An aspartate on a strand of ornithine aminotransferase from Betaproteobacteria offers a negative charge close to a helix face dotted with alanines. That strand and helix, with the loop between them, make up most of the site addressed here by an 88-residue minibinder.

The target sequence, which may be one domain of the enzyme: MAGGRAAGLFGPGNHGSTFGGNPLACTAALTTLDCIEEEGLLANAERIGALIRQGFAEGLAGTSGVVDIRGHGLMIGVELDRPCGALVAQGLAAGLLINVTGDTVIRLLPPLNFSEADARELVARMLPLIKAFLAG

The starting binder: GYHHYSVEELLNNAIVLRQKAEVLSVEFNHYPIEDPEEFIREAERIRRELREIREELIRRGADARRAIRRILRTEALLEEMERKLRAQ

Backbone model:
Amino acid sequence: MAGGRAAGLFGPGNHGSTFGGNPLACTAALTTLDCIEEEGLLANAERIGALIRQGFAEGLAGTSGVVDIRGHGLMIGVELDRPCGALVAQGLAAGLLINVTGDTVIRLLPPLNFSEADARELVARMLPLIKAFLAG
Amino acid sequence: GYHHYSVEELLNNAIVLRQKAEVLSVEFNHYPIEDPEEFIREAERIRRELREIREELIRRGADARRAIRRILRTEALLEEMERKLRAQ
Repeated sequence: MAGGRAAGLFGPGNHGSTFGGNPLACTAALTTLDCIEEEGLLANAERIGALIRQGFAEGLAGTSGVVDIRGHGLMIGVELDRPCGALVAQGLAAGLLINVTGDTVIRLLPPLNFSEADARELVARMLPLIKAFLAG
Repeated sequence: GYHHYSVEELLNNAIVLRQKAEVLSVEFNHYPIEDPEEFIREAERIRRELREIREELIRRGADARRAIRRILRTEALLEEMERKLRAQ
């Protein structure tokens, strides 16, 4: 699963090969490239997740009933001041897969290949659902 | 200042500011900082606004212990990034 900003810096794939007949030196070189690629994927997941949470925070800033917005990487939590399990069905009807945890927390876990454009679309589609729920 | 904001408005503004700080933290930890002086100015601005919100919540005796704790963690994060960049 290549993705994020770093995908363009390094080509796809890992190759196991021995350099100069020293397996340890060859392994160290491959491990270094793998670490850089994994750091790029992690950095992208962190960046995209932060953009999503920022979009929710800004879009909900004037909305009553929002307790907190939090998360890690692409795991997103939006805590409301009331039970919100109804959003699961409402989201599904709008083509969104939403989970609710702890009765009051909307939880989203976008796929690792989520683009910045996907993040903007998710926020744009989620905001009216959340606002309508809180207004009713 | 924040003295005219309702408690809910203070809390909502703190959420916005904490998420802005999180974006800076992602940049600091994972990407080159092209303009450290601009980064520091933005981090300082966010930290100052968060402090003002926290102090106002405390002054009013607002029931906001979780929010205040989250604000304090974010202020510390911003201060540490500022300190590290200034040491360069």

Every structure and binding outcome described here comes from a computational prediction, and none has been measured.

In the starting model, the binder's first helix lies along the target helix that runs from A43 to A61. The strand aspartate, target D68, forms salt bridges with binder R18 and with binder R70 from the third helix. Each design below mutates the running best, initially this starting binder, and is compared with it.

## Design 1: R73->E

Binder R73 sits in the third helix and has no steady contact with the target. Reversing its charge with R73->E is predicted to weaken binding, so the running best stays as it is.

E73 makes no steady contact either, and the contacts do not explain the loss. A charge reversal might act through longer-range electrostatics or the stability of the binder's own helices.

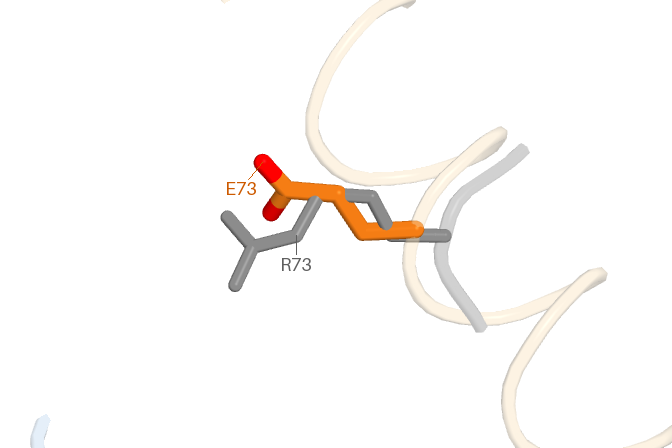
Close-up of R73->E, with the old side chain gray and the new one orange; target residues, blue in other close-ups, are too distant to be drawn. These views use one predicted model apiece and draw its polar contacts as dashes; the text follows the consensus of the predictions, so the two can differ.

## Design 2: E22->D, R73->E, L77->I

Binder E22, in the first helix, forms a salt bridge with target R53, while R73 and L77 in the third helix have no lasting target partners. Together, E22->D, R73->E and L77->I are expected to reduce affinity, and they are not kept.

The variant cannot be placed confidently on the target, so its contacts are unknown. R73->E is a plausible contributor, given its effect alone.

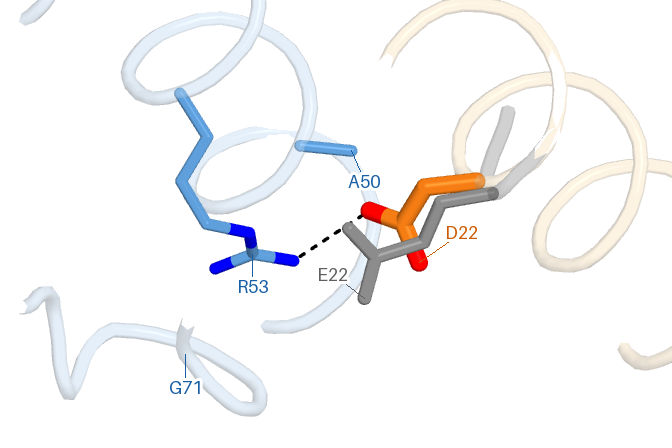
The E22->D mutation, shown with target A50, R53 and G71.

## Design 3: I15->Q

In the first helix, binder I15 rests against target A57, D68 and I69, spanning helix and strand. The mutation I15->Q is predicted to weaken binding greatly.

No reliable bound arrangement emerges. The likely reason is that this spot suits a nonpolar side chain: a glutamine amide would give up water on entering it, perhaps without finding replacement hydrogen bonds. Isoleucine stays.

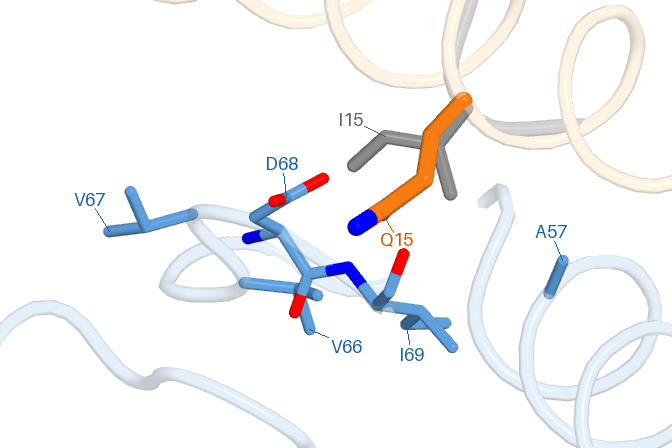
I15->Q laid onto the earlier design's pose, with target A57, V66, V67, D68 and I69.

## Design 4: E22->D

On its own, E22->D shortens the binder side chain that pairs with target R53 by one methylene. Predicted affinity is essentially unchanged.

D22 makes the same salt bridge, which suggests that the long, flexible arginine can meet a carboxylate at either reach. The running best keeps its glutamate.

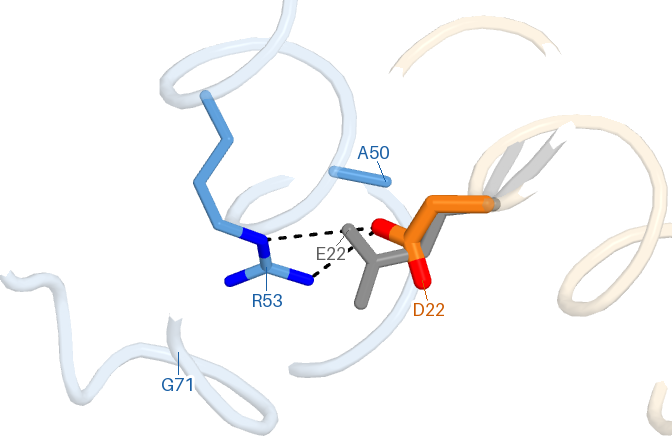
E22->D beside target A50, R53 and G71.

## Design 5: Q19->E

Binder Q19, midway along the first helix, lies against target R53, Q54 and A57 and hydrogen bonds to the backbone of target I69. Q19->E keeps its shape but turns the amide into a carboxylate. A large reduction in affinity is expected, and the mutation is dropped.

The binder's position becomes uncertain. Glutamine can donate a hydrogen bond to a backbone carbonyl and charged glutamate cannot, so the mutation may both break that link and push a charge into a sheltered spot.

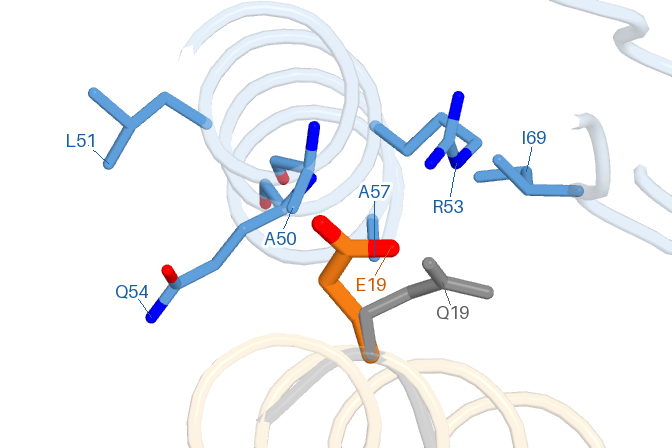
Q19->E overlaid on the earlier pose, among target A50, L51, R53, Q54, A57 and I69.

## Design 6: E9->Q, E22->D, R73->E

E9->Q removes a charge from the binder's first helix and comes here with E22->D and R73->E. Of the old residues, only E22 has a steady target partner, R53. Binding is predicted to stay about the same, and the running best is unchanged.

D22 retains the salt bridge, while Q9 and E73 make no persistent contact. Since R73->E alone is unfavorable and E22->D alone is neutral, E9->Q may be compensating, although it is not tested by itself.

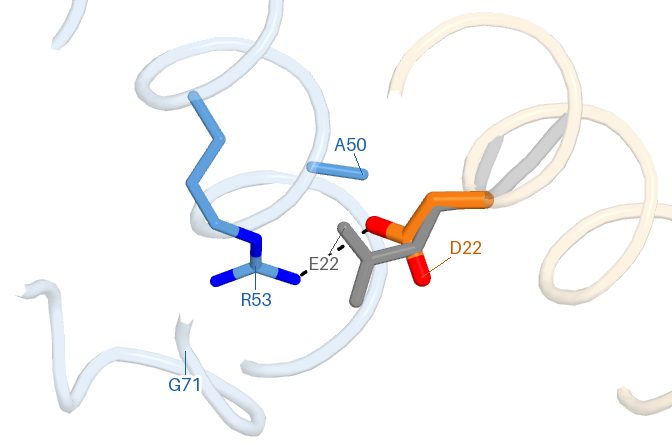
The E22->D mutation of this design, with target A50, R53 and G71.

## Design 7: E8->W, Y31->E, R70->Q

Binder E8, early in the first helix, touches target S64 and hydrogen bonds to it and to the G65 backbone. Binder Y31, in the loop after that helix, leans on target A43. Binder R70 lies against target D68 and pairs with its charge, but also sits near the target's own R70. Combining E8->W, Y31->E and R70->Q is predicted to weaken binding sharply, and all are discarded.

There is no trustworthy pose to inspect. The mutations disturb both ends of the interface and remove a salt-bridging charge, so any of them could be responsible.

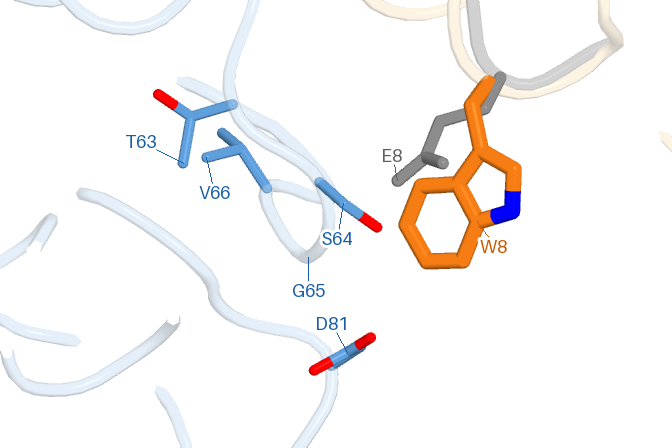
E8->W placed on the earlier pose, near target T63, S64, G65, V66 and D81.

## Design 8: E9->Q, E22->D, L77->I

This design joins E9->Q and E22->D in the first helix with L77->I in the third. Binder E22 pairs with target R53, and neither E9 nor L77 steadily touches the target. The combination is expected to enhance affinity. It becomes the running best, and all three mutations carry forward.

D22 still pairs with target R53, and Q9 and I77 gain no partners, so these contacts do not account for the improvement. A change in overall charge or helix packing is possible, but no single mutation can take the credit.

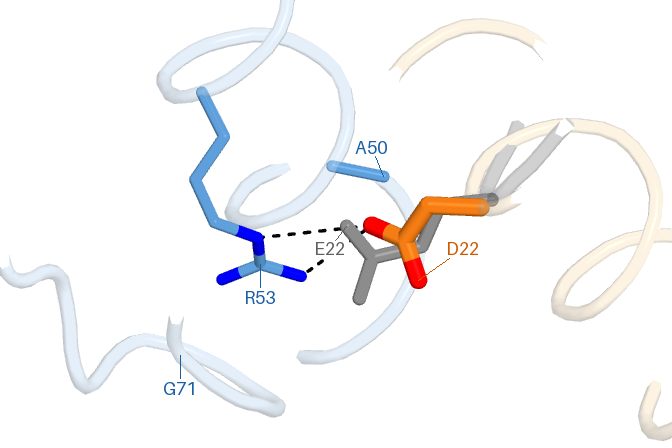
Target A50, R53 and G71 around the binder's E22->D mutation.

## Design 9: R18->K, Q19->I, Y31->F

In the running best, binder R18 pairs with target D68, and Q19 keeps its helix contacts and its bond to the target I69 backbone. Binder Y31 now touches target A43 and R47 and hydrogen bonds to the A43 backbone. With R18->K, Q19->I and Y31->F, affinity is expected to fall steeply, so the set is rejected.

The model finds no convincing placement. Lysine keeps the charge with less reach, isoleucine has no amide, and phenylalanine has no hydroxyl. Several polar interactions may therefore suffer at once.

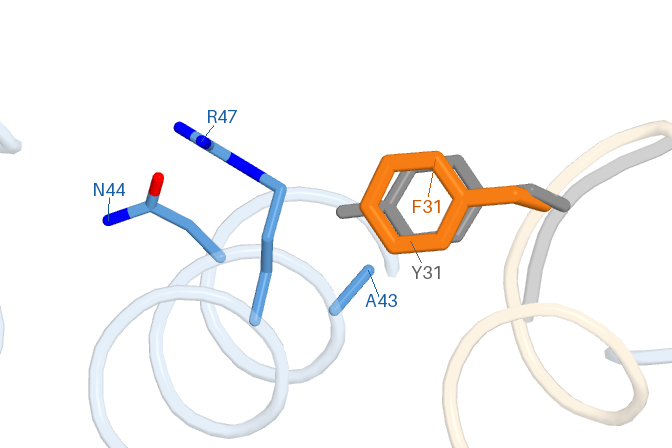
Y31->F superimposed on the earlier pose, with target A43, N44 and R47.

## Design 10: N12->D

Binder N12, in the first helix, sits against target A61 and hydrogen bonds to the backbone at A61 and T63, where the target helix gives way to a loop. N12->D is predicted to weaken binding substantially and is not adopted.

The bound geometry is unresolved. The end of a helix like this exposes carbonyl oxygens, which welcome an amide donor and repel a carboxylate. As with Q19->E, losing that donor is a likely cause.

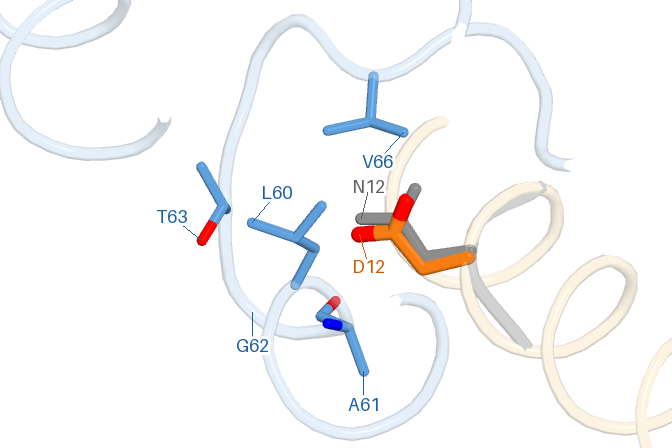
N12->D laid onto the earlier pose, with target L60, A61, G62, T63 and V66.

## Design 11: R18->Y, V26->R, N29->I

R18->Y, V26->R and N29->I all fall in the binder's first helix. R18 bridges to target D68, V26 nestles against target E46 and R47, and N29 has no regular partner. The prediction is for much weaker binding, and the running best stands.

Without a dependable pose, the cause is open. Tyrosine cannot replace the salt bridge, and an arginine at position 26 could crowd or repel target R47.

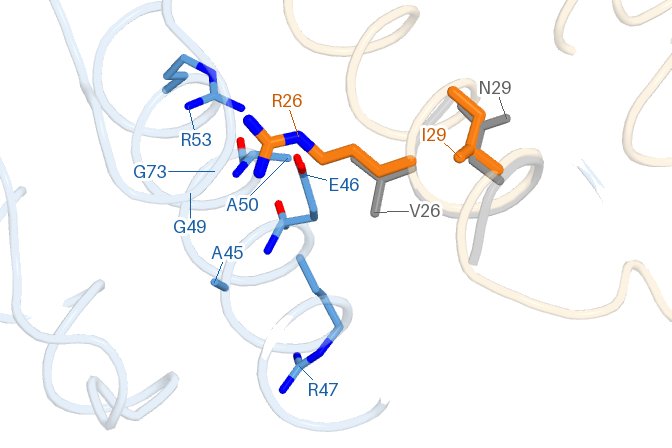
N29->I and V26->R on the earlier pose, with target A45, E46, R47, G49, A50, R53 and G73.

## Design 12: E8->Q

E8->Q neutralizes the binder glutamate that hydrogen bonds to target S64 and the G65 backbone. Little change in affinity is expected, and E8 is retained.

Q8 still touches S64 but loses the hydrogen bonds. They seem to contribute little, perhaps because water competes well for them at the edge of the interface.

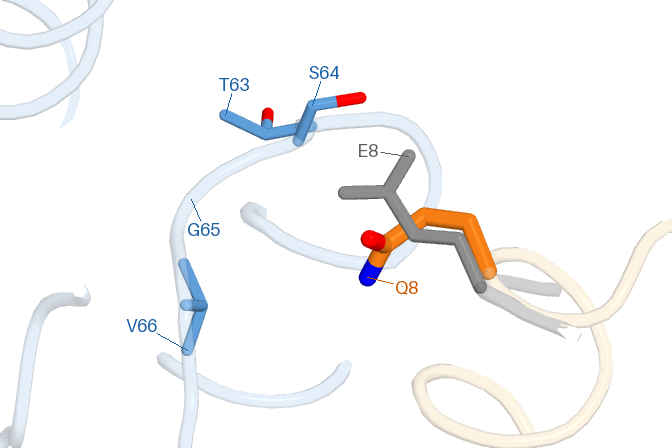
E8->Q next to target T63, S64, G65 and V66.

## Design 13: L11->K

Binder L11 lies in the first helix without any steady target contact. L11->K, which swaps a nonpolar side chain for a positive one, is predicted to strengthen binding. The mutation joins the running best.

K11 has no steady target contact either, so direct interactions offer no explanation. Lysine may suit a solvent-exposed position better, or shift the binder's charge favorably.

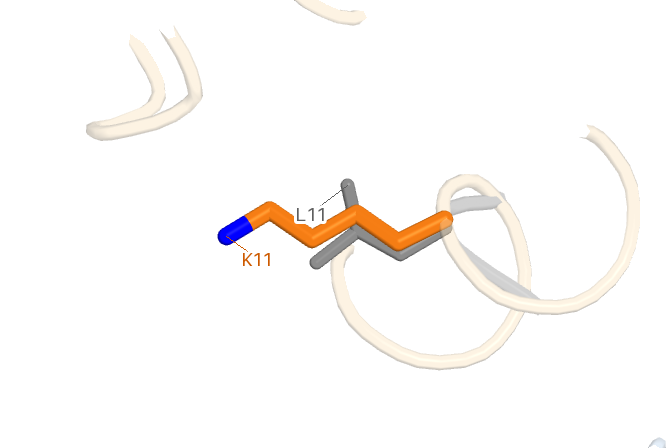
Close-up of L11->K, with no target residue near enough to be drawn.

## Design 14: Y31->F

In the current running best, binder Y31 rests on target R47. Y31->F removes only its hydroxyl. This is expected to reduce affinity greatly, and tyrosine stays.

The variant has no well-defined position on the target. Packing alone does not explain this, since the ring remains. The hydrogen bond to the target A43 backbone in the previous running best hints at a polar role for the hydroxyl, though that bond is absent from the current one. Y31->F may also have contributed to the loss in design 9.

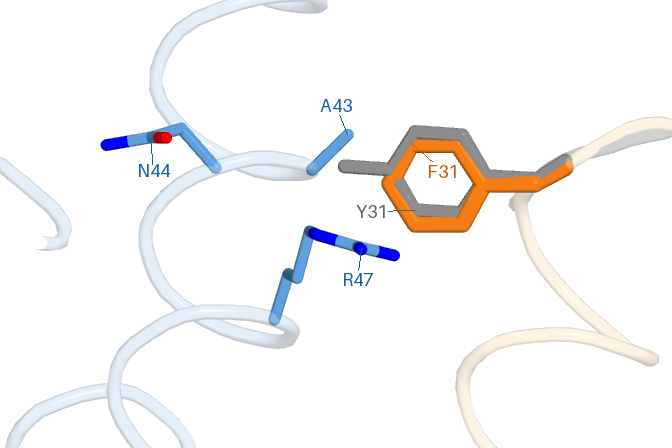
Y31->F with target A43, N44 and R47.

## Design 15: I15->V, R18->H, R66->H

Binder I15 now contacts target D68 and I69, and R18 pairs with D68. In the third helix, binder R66 forms a salt bridge with target E79 while lying near the like charge of target R70. I15->V, R18->H and R66->H are together predicted to weaken binding severely, and none is kept.

No new contacts can be assigned with confidence. Histidine is shorter than arginine and mostly neutral, so the salt bridges are probably lost, and valine fills less space than isoleucine. These effects cannot be separated here.

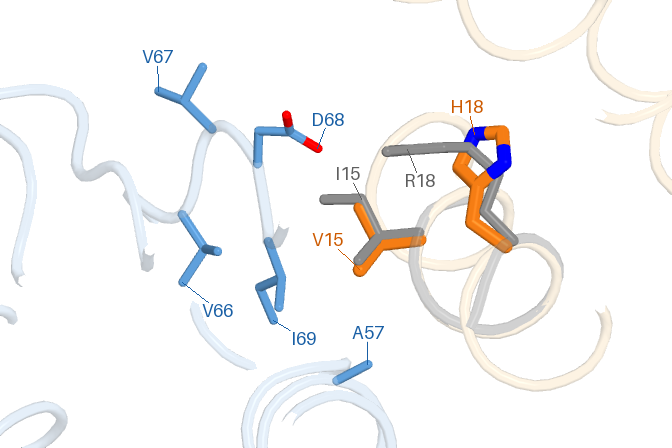
I15->V and R18->H overlaid on the earlier pose, with target A57, V66, V67, D68 and I69.

## Design 16: V16->L, Q19->Y, R66->F

Binder V16 touches target A57 and E58, Q19 links the target helix to the I69 backbone, and R66 pairs with target E79. Introducing V16->L, Q19->Y and R66->F is expected to reduce affinity by a wide margin, leaving the running best in place.

The prediction does not settle on a bound pose. Larger side chains at 16 and 19 may hold the helices apart, and phenylalanine cannot form a salt bridge. The result fits the other losses involving Q19 without isolating that position.

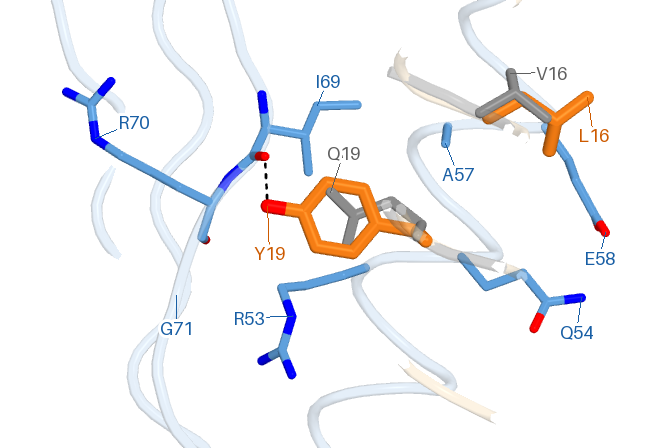
Q19->Y and V16->L with target R53, Q54, A57, E58, I69, R70 and G71.

## Design 17: E8->D

E8->D shortens the binder side chain that reaches target S64 and the G65 backbone, keeping its charge. Predicted binding holds about level, and the mutation is not carried forward.

D8 keeps only a hydrogen bond to S64. Taken with E8->Q, this suggests that the bond to G65 is dispensable.

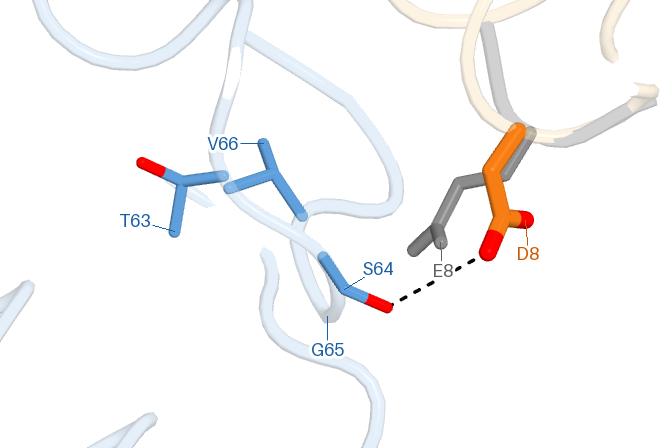
E8->D beside target T63, S64, G65 and V66.

## What the target favors

The best design overall is design 13, which carries E9->Q, L11->K, E22->D and L77->I. Its interface is modelled with confidence, and it is predicted to bind far more strongly than the starting binder.

Its sequence: GYHHYSVEQLKNNAIVLRQKADVLSVEFNHYPIEDPEEFIREAERIRRELREIREELIRRGADARRAIRRILRTEAILEEMERKLRAQ

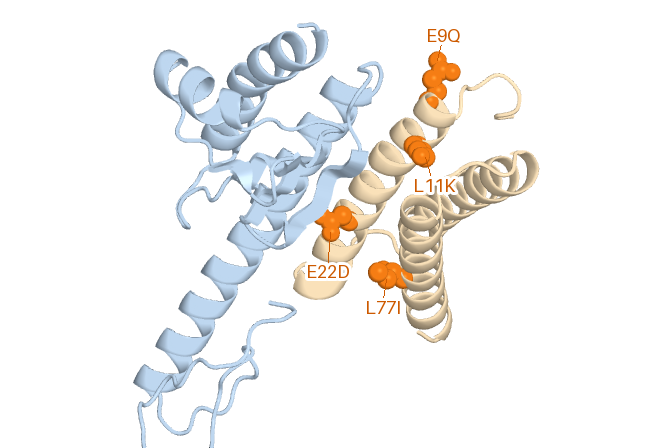
The whole final complex, with the target pale blue, the binder pale orange and the side chains that differ from the start as orange spheres.

The predictions favor a binder helix with a nonpolar isoleucine at position 15, against target D68 and I69, flanked by neutral amides that bond to the target backbone: N12 to A61 and T63, and Q19 to I69. They also favor tyrosine at binder position 31, beside target R47. Single mutations support each of these preferences.

Around this core, the favored designs match the target's charges, with binder R18 and R70 at target D68, binder R66 at target E79, and either acidic residue at position 22 for target R53. Binder V16, V23 and V26 provide compact packing along the target helix. The case for these arginines and valines is less direct, since none is mutated alone. Position 8 accepts glutamate, glutamine or aspartate.

The predictions argue against acids at binder positions 12 and 19, glutamine at 15, phenylalanine at 31 and, less strongly, glutamate at 73. The predicted gains come from designs that preserve the core side chains and the charge pairs while changing residues outside the direct interface.